# Side-chain swaps in an antibody Fv against an ImmA/IrrE metallo-endopeptidase

The starting design is an antibody Fv that sits across several strands and loops of an ImmA/IrrE family metallo-endopeptidase from Bacillaceae. Nothing here has been tested at the bench: the structures and all effects on binding are a model's predictions.

Target sequence: MIPKQVKVAGLNYVVEEKPYVGINNNKNFLGACDYDQTTIEILENISDERKEEVFVHELTHAIFEAAGYDEQDEEMINRLGKVLNQVLKDNPNMLSERKSPPELETGGETVKAIQKSLLEAERKEARIKGMR

Starting design: VH: DVQLQESGPSLVKPSQTLSLTCSVTGDSVSSEPWSWIRKFPGNRLEYMGFVNPRGKPYYNPSLKSRISITRDTSKNQYYLDLNSVTTEDTATYYCANLARDYWGQGTLVTVSA VL: DIVLTQSPATLSVTPGNSVSLSCRASQSISFDLHWYQQKSHESPRLLIKYAKQLLSGIPSRFSGSGSGTDFTLSINSVETEDFGMYFCQQKSKYPYTFGGGTKLEIK

Predicted complex (target, then binder):
């Protein structure tokens, strides 16, 4: 299950499920990451497992952007995102127990040790990337 | 518990600069994008622009070079400057975060001689 | 700029009756149409995003439909707290734009 919000290096990303996801008039995307609006968009009419894959892909883009990578290799993001998704699923609480008590979004966890996901950089135009 | 509060003058003379402050509590101006929106007499709403988490502004082209949106992260505030105002700029001004549906209470600014 | 045309401008209704508010876009905006409510002396409040997604805490008597250019906000069994202004907004193309609003008032 994908979260409604994820914090990435101090940035609050809103996660939205949409009936379609489009970038620059292209309407065939499964997900997108808008760095300026700090929004991760996921196509709503796909399986939960597929949504999780798309989420980790878009989250990876947000992480790379926050780390200062202006150019991102979509093939690398896709491959890293798939492995990261598996790591998170195999280790659901690996970083929990250190998190602040003020925010509790899921049972039994720490601040932002919650399962999260990946993306790509579209820096020059609208700063939006998407997974196809 | 995020709160936005507009402040600034309620009356501005034509040709002057309208300057407003949005004070943000419960969140950081460097964590999210923050917008300015105004409502004219007659209930028309206009999206004016936003500033992204790194401080880069994006403006409605209809406001051209009259608008400036800036921020001060140490005060956790962001600002609207609208130059060369006319009576057509009389409106209620809101600071907002649209993605989270956070709005200030709005402040009426009247442009009158 | 994408123009959103709301109709009717004013809708008078007796509480308990149902109403529909129209929003039409000057070009296709797919599902990127959002509905706000604004009561007197209050800030706007988002009711529905992406044409059909009801926000948490909004009563189920509110619903949205449509895509492309024609969108509808429906309120089943209007309650006295529902009176006020309703605006549609598109976020398909910058700059974001709002409709002219529909005033829902007591008959």
């Amino acid at each position: 299950m994908i979260p409604k919000q994820v914090k990435v290096a101090g940035l609050n990303y809103v996660v939205e499920e949409k009936p379609y996801v489009g970038i620059n008039n292209n309407k065939n995307f499964l997900g997108a990451c808008d760095y300026d609006q700090t929004t991760i968009e996921i196509l709503e009419n796909i399986s939960d497992e597929r949504k999780e894959e798309v989420f980790v892909h878009e989250l990876t883009h947000a992480i790379f952007e926050a780390a200062g990578y202006d150019e991102q290799d979509e093939e690398m993001i896709n491959r890293l995102g798939k492995v990261l998704n598996q790591v998170l699923k195999d280790n659901p609480n690996m970083l929990s127990e250190r998190k602040s008590p003020p925010e509790l979004e899921t049972g039994g966890e720490t601040v932002k040790a919650i399962q999260k996901s990946l993306l790509e950089a579209e820096r020059k135009e609208a700063r939006i990337k998407g997974m196809r | 518990d995020v709160q936005l509060q507009e402040s600034g003058p309620s009356l501005v003379k034509p040709s002057q600069t309208l300057s407003l402050t949005c004070s943000v509590t419960g969140d950081s101006v460097s964590s999210e994008p923050w917008s300015w929106i105004r409502k004219f007499p007659g209930n028309r709403l206009e999206y004016m622009g936003f500033v992204n988490p790194r401080g880069k502004p994006y403006y409605n082209p209809s406001l051209k070079s009259r608008i400036s949106i800036t921020r001060d992260t140490s005060k956790n505030q962001y600002y609207l400057d609208l130059n060369s105002v006319t009576t057509e700029d009389t409106a209620t001004y809101y600071c907002a975060n649209l993605a989270r549906d956070y709005w200030g209470q709005g402040t009426l600014v009247t442009v009158s001689a | 700029d994408i123009v959103l045309t709301q109709s009717p401008a004013t809708l008078s209704v007796t509480p308990g009756n149902s109403v529909s508010l129209s929003c039409r876009a000057s070009q296709s905006i797919s599902f990127d149409l959002h509905w706000y409510q604004q009561k007197s002396h209050e800030s706007p409040r988002l009711l529905i995003k992406y044409a059909k997604q009801l926000l948490s805490g909004i009563p189920s008597r509110f619903s949205g439909s449509g895509s492309g250019t024609d969108f509808t906000l429906s309120i089943n069994s209007v309650e006295t707290e529902d009176f006020g202004m309703y605006f549609c907004q598109q976020k398909s193309k910058y700059p974001y734009t709002f409709g002219g609003g529909t005033k829902l008032e007591i008959k």

Residues are numbered sequentially along each chain, not by an antibody convention. The first two heavy-chain loops meet target L11, N12 and D36 to T38, and reach E65 on a helix, while the third rests on target V14. The light chain covers target E16 to Y20 and hydrogen-bonds to target E44. Each variant is made from, and compared with, the best design so far, called the working design.

1. The first variant is heavy-chain S31A + P33F + P53T + Y58L. S31 pairs backbone to backbone with target N12, P33 lies against target Q37 and T38, P53 against target L11 and T38, and Y58 hydrogen-bonds to target D36. The calculation strongly disfavors the variant and finds no reliable pose. Replacing two prolines may reshape the loops, though no single swap can be blamed.

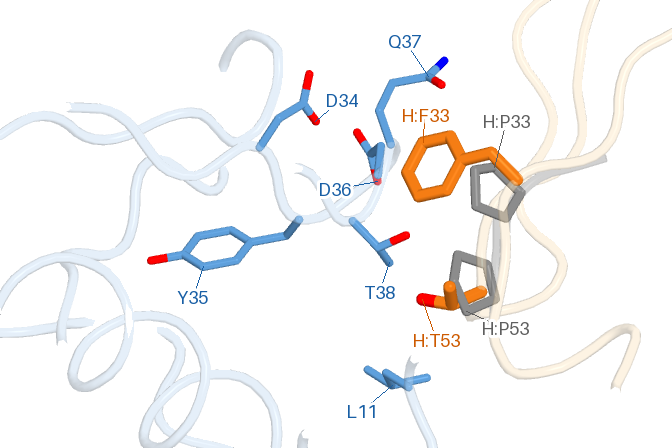
Heavy-chain P33F + P53T overlaid on the working design's pose near target L11, Q37 and T38, with old side chains gray, new ones orange and target residues blue. Throughout, dashed lines are the polar contacts of just the one model drawn; only those that persist from model to model count as bonds in the text.

2. Heavy-chain E32Q + N52T alters residues that hydrogen-bond to target N12 and D36, respectively. The variant is about level by the score and is not adopted. Both new side chains touch the same partners without the hydrogen bonds, which suggests that those bonds contribute little here.

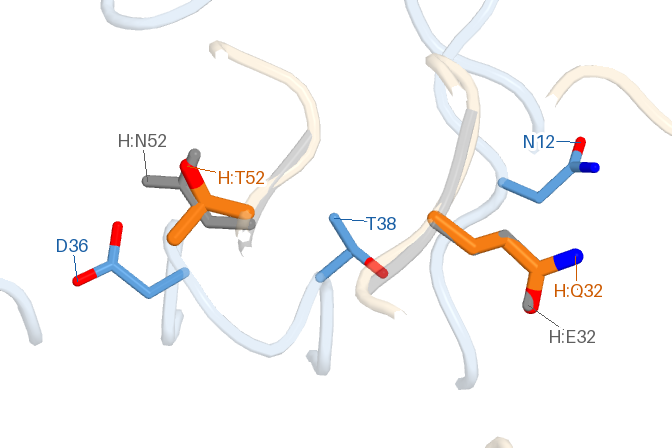
Heavy-chain E32Q + N52T beside target N12, D36 and T38.

3. In light-chain F31I + K49R, the original F31 rests on target P19 and Y20, while framework K49 only grazes target E16. The result is far inferior by the score, with no dependable pose. Aromatic rings stack well on proline and tyrosine, so losing F31 is a plausible cause.

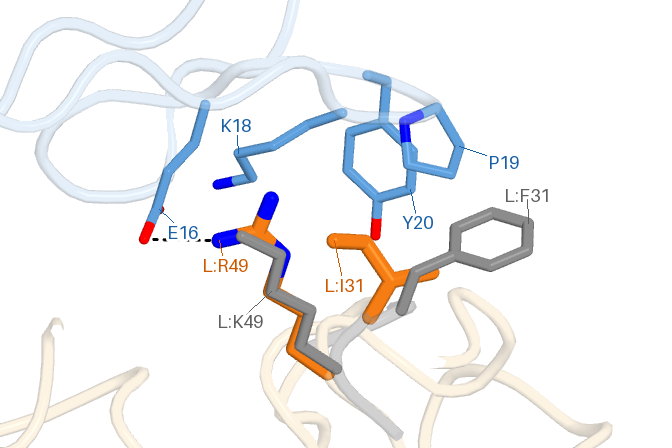
Light-chain F31I + K49R with target E16, K18, P19 and Y20.

4. Heavy-chain S30G + S31Q + R54Y is combined with light-chain D32L. S30 and D32 brush target L11 and K18, respectively, S31 pairs with the target N12 backbone, and R54 holds target E65 by a salt bridge and a hydrogen bond to its backbone. The calculation heavily disfavors the set and cannot place it reliably. Tyrosine cannot keep the salt bridge, which may be part of the cost.

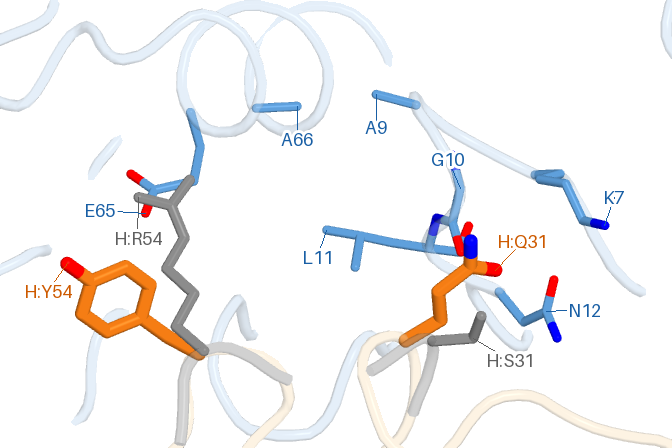
Heavy-chain S31Q + R54Y superposed on the working design's pose near target N12 and E65.

5. Heavy-chain F50Y + P53H replaces a ring lying against target D36 and Q37 and the proline against target L11 and T38. This variant is inferior by the score. Y50 hydrogen-bonds to both its partners, H53 keeps the proline's contacts, and other contacts appear. However, heavy-chain N52 and Y58 lose packing and a hydrogen bond, respectively, with target D36, and heavy-chain R54 loses its bond to the target E65 backbone. These losses may outweigh the gains.

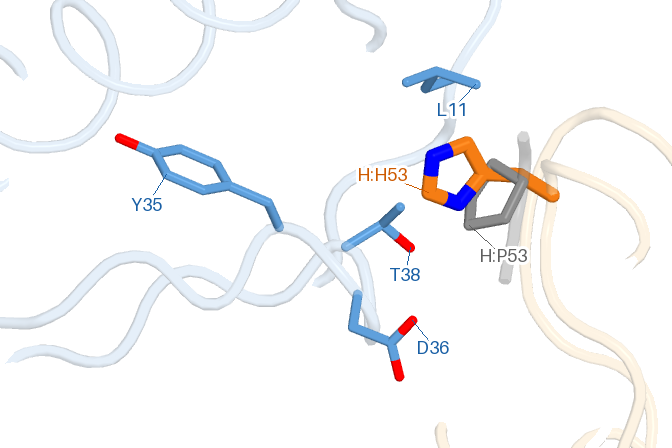
Heavy-chain P53H among target L11, Y35, D36 and T38.

6. Heavy-chain E32Q + light-chain S30I changes the glutamate bonded to target N12 and a serine touching target Y20. The calculation favors the pair, which enters the working design. The pose shifts, Q32 rests against target N12, and heavy-chain S31 gains a hydrogen bond to that residue. I30 lies on target Y20 and probably offers the ring more nonpolar surface, although neither swap is tested alone.

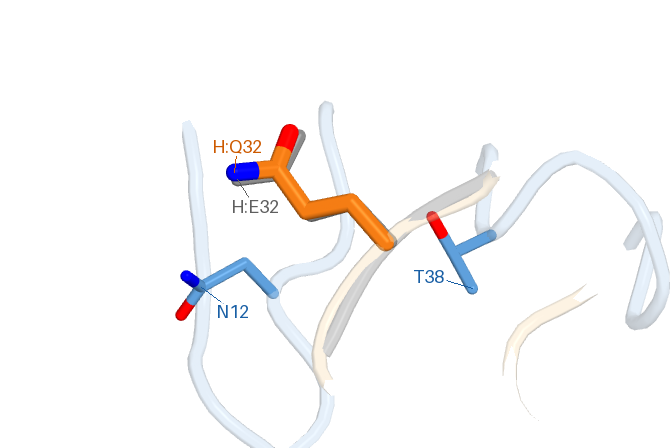
Heavy-chain E32Q next to target N12 and T38.

7. Heavy-chain P33L + N52V + P53V comes with light-chain I30L. The old heavy-chain residues together cover target L11 and D36 to T38, and I30 touches target Y20. By the score the variant is far inferior, and its pose is uncertain. As in variant 1, both prolines are gone, and the loops may need their rigidity.

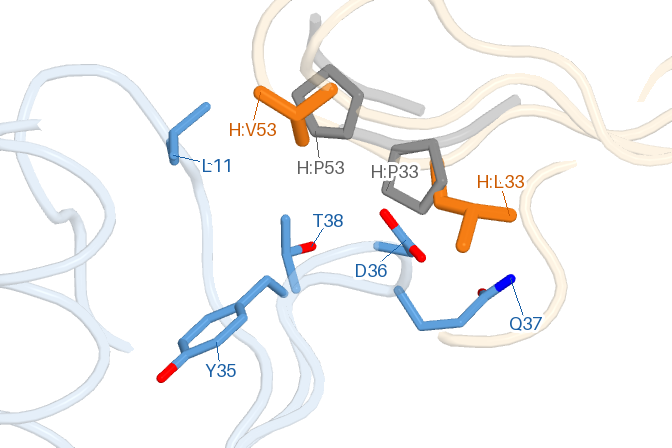
Heavy-chain P33L + P53V laid over the working design's pose at target L11, Q37 and T38.

8. Heavy-chain A99K joins light-chain K52Y + S92K + Y96W. A99 skims target V14 and E16, Y96 skims target Q37, and K52 and S92 have no lasting contact. The variant is superior by the score and becomes the working design. In a shifted pose, K99 forms a salt bridge with target E16 and touches T39. Y52 lies against target P19 and hydrogen-bonds to E44, W96 rests on target Q37, and K92 just reaches target Y20 and N25. Light-chain Y94 gains a bond to target Q37, while heavy-chain S31, Q32 and F50 each give up a contact. The gain probably comes from putting underused positions to work, but it belongs to the swaps as a group.

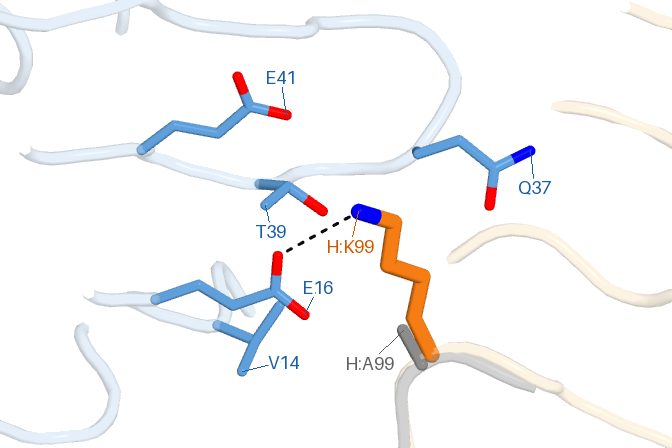
Heavy-chain A99K with target V14, E16 and T39.

9. Heavy-chain D27E + Y58F accompanies light-chain I29L + Y50A. D27 bonds to target N12, Y58 now lacks a steady partner, and I29 grazes target Y20. Y50 hydrogen-bonds to target E16 and spans K18 and P19. The calculation strongly disfavors this variant. E27 keeps its bond, F58 meets target D36 and L29 loses touch, while A50 reaches only target P19. Contacts gained elsewhere apparently cannot make up for the missing light-chain tyrosine.

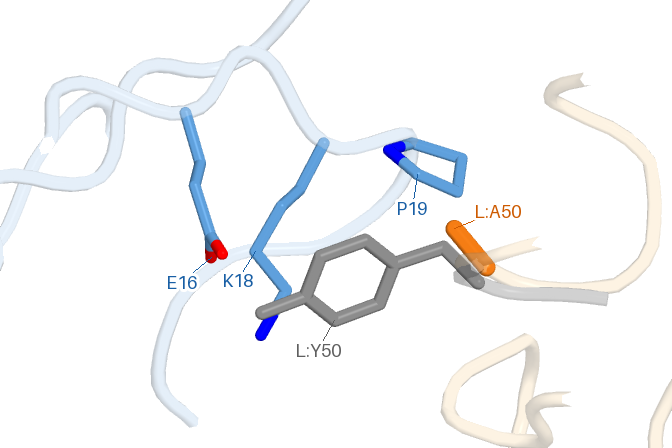
Light-chain Y50A facing target E16, K18 and P19.

10. Heavy-chain R100Q + light-chain Y94R replaces an arginine that lies on target V14 and now bonds to the target N12 backbone, and a tyrosine bonded to target Q37. The pair is disfavored by the calculation. Q100 stays on target V14 but bonds to Q5, and R94 forms a salt bridge with target D36. The new polar contacts seem to be worth less than the old ones.

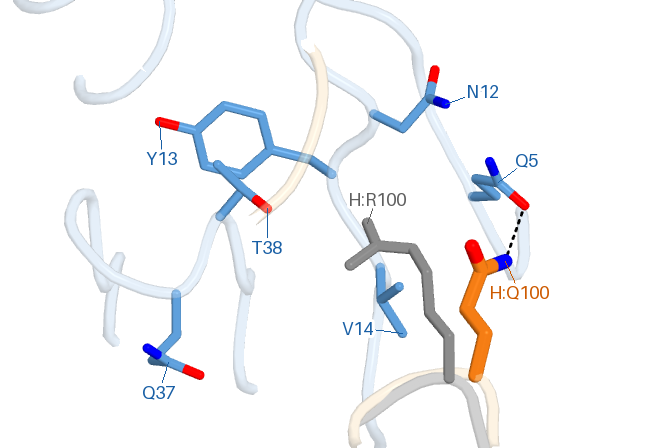
Heavy-chain R100Q near target Q5, N12 and V14.

11. Next is heavy-chain S31K + F50I + Y58A with light-chain Y52D. S31 pairs with target N12, F50 touches target D36, Y58 has no steady partner, and Y52 meets target P19 and E44. The variant is far inferior by the score and has no trustworthy pose. One possible cause is an aspartate placed near acidic target E44.

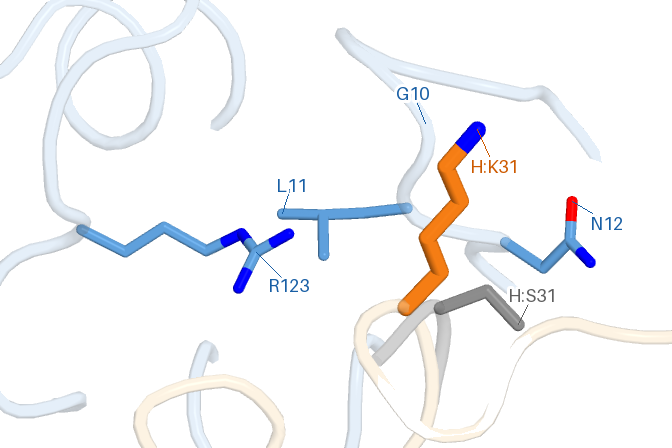
Heavy-chain S31K overlaid on the working design's pose by target G10, L11 and N12.

12. Heavy-chain R54Y is joined by light-chain I29T + F31I + D32S. R54 pairs with target E65, I29 brushes target Y20, F31 covers target P19 and Y20, and D32 now hydrogen-bonds to target Y20. The calculation sharply disfavors the combination, leaving its placement unresolved. Losing the salt bridge, the hold on target Y20, or both could explain this.

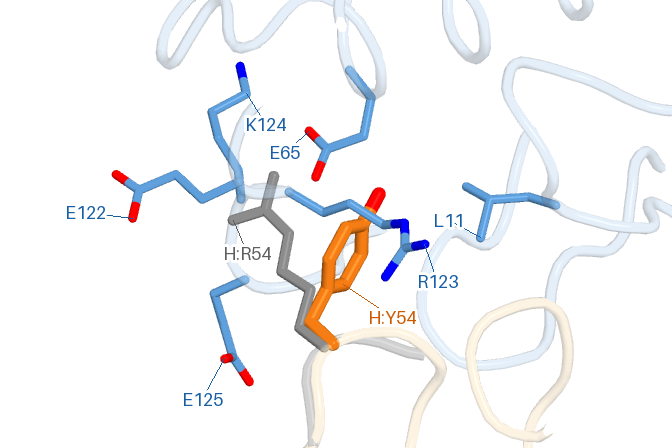
Heavy-chain R54Y superposed on the working design's pose near target L11, E65 and R123.

13. Light-chain F31Y + D32G changes the ring on target P19 and Y20 and the aspartate bonded to target Y20. The result is far inferior by the score, without a reliable pose. Keeping an aromatic ring is not enough here: the added hydroxyl may not fit, or glycine may cost both a bond and loop stiffness.

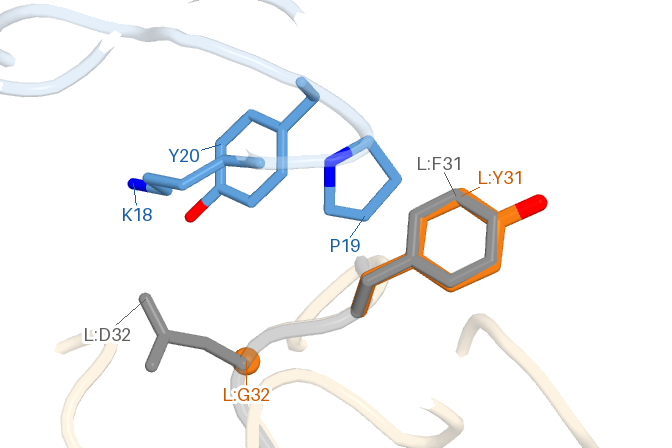
Light-chain F31Y + D32G laid over the working design's pose at target K18, P19 and Y20.

14. Heavy-chain D27S + P33L goes with light-chain I29Y + D32E. D27 bonds to target N12, P33 lies against target Q37 and T38, and I29 grazes target Y20, to which D32 bonds. The variant is heavily disfavored by the calculation, and no clear pose emerges. The larger side chains may crowd the interface, but there are no contacts to confirm it.

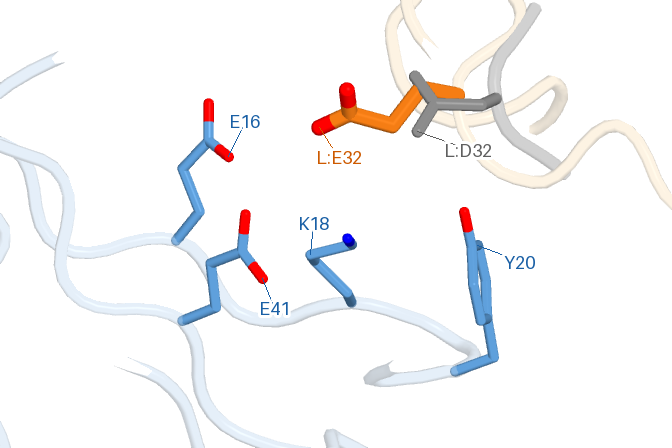
Light-chain D32E overlaid on the working design's pose near target K18 and Y20.

15. Heavy-chain R100H + light-chain Y50D replaces the arginine at target N12 and V14 and the tyrosine across target E16, K18 and P19. By the score it is far inferior. H100 still touches target V14 but loses the backbone bond. D50 gains a salt bridge with target K18, yet sits close to target E16, where repulsion may cancel the benefit.

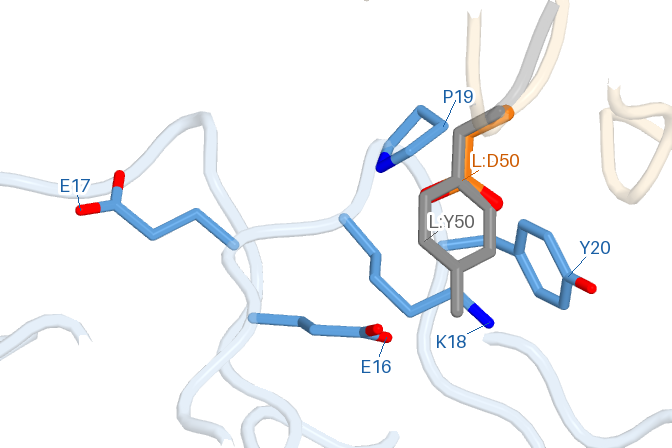
Light-chain Y50D alongside target E16, K18 and P19.

16. Heavy-chain P33R + light-chain Y50K puts basic residues in place of the proline on target Q37 and T38 and the tyrosine bonded to target E16. The calculation strongly disfavors the pair and yields no dependable pose. Lysine complements glutamate in charge, but the lost shape of either ring may matter more.

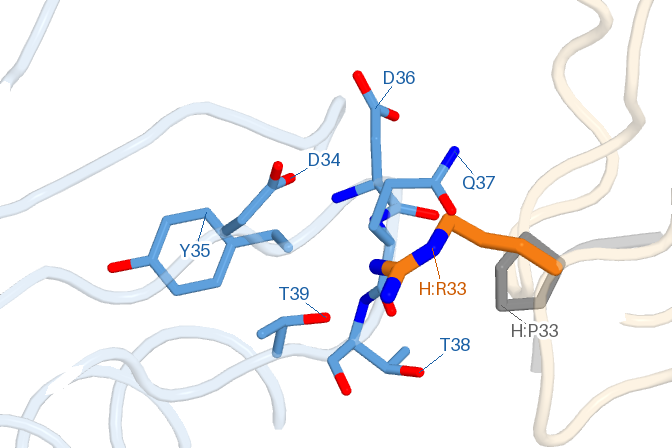
Heavy-chain P33R superposed on the working design's pose at target D36, Q37 and T38.

17. Heavy-chain S31R + light-chain Y50I alters the serine paired with target N12 and the tyrosine over target E16, K18 and P19. The variant is far inferior by the score and cannot be placed with confidence. Isoleucine has neither tyrosine's flat face nor its hydroxyl, and arginine may be too bulky for the serine's site.

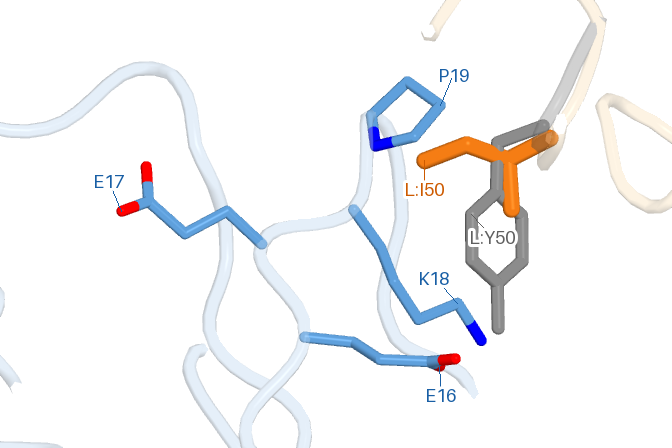
Light-chain Y50I laid over the working design's pose beside target E16, K18 and P19.

The best design overall is variant 8, which carries heavy-chain E32Q + A99K and light-chain S30I + K52Y + S92K + Y96W. It is far superior to the starting design by the score, and its interface is predicted with moderate confidence.

Final design: VH: DVQLQESGPSLVKPSQTLSLTCSVTGDSVSSQPWSWIRKFPGNRLEYMGFVNPRGKPYYNPSLKSRISITRDTSKNQYYLDLNSVTTEDTATYYCANLKRDYWGQGTLVTVSA VL: DIVLTQSPATLSVTPGNSVSLSCRASQSIIFDLHWYQQKSHESPRLLIKYAYQLLSGIPSRFSGSGSGTDFTLSINSVETEDFGMYFCQQKKKYPWTFGGGTKLEIK

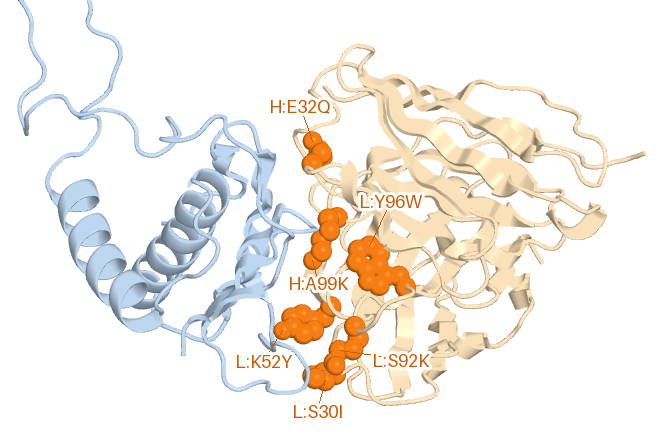
The final complex, with the target pale blue, the binder pale orange and side chains that differ from the start as orange spheres.

Against this target, the predictions favor aromatic and nonpolar light-chain side chains over target E16 to Y20: Y50 across E16, K18 and P19, F31 on P19 and Y20, I30 on Y20, and Y52 between P19 and E44. Light-chain D32 adds a hydrogen bond to target Y20, and light-chain Y94 and W96 meet target Q37. On the heavy chain, they favor basic K99 and R54 opposite target E16 and E65, R100 at target N12 and V14, and small S31 and polar D27 at target N12. Compact heavy-chain P33 and P53 flank target T38, with heavy-chain F50 on target D36.

The predictions disfavor every variant that replaces light-chain F31, D32 or Y50, or heavy-chain S31, P33, F50, P53, R54 or R100, although each of these swaps comes with others. They also argue against placing an acid beside target E16 or E44, or trading an established contact for a new salt bridge. What they favor is keeping this core and building out from positions that have little contact with the target.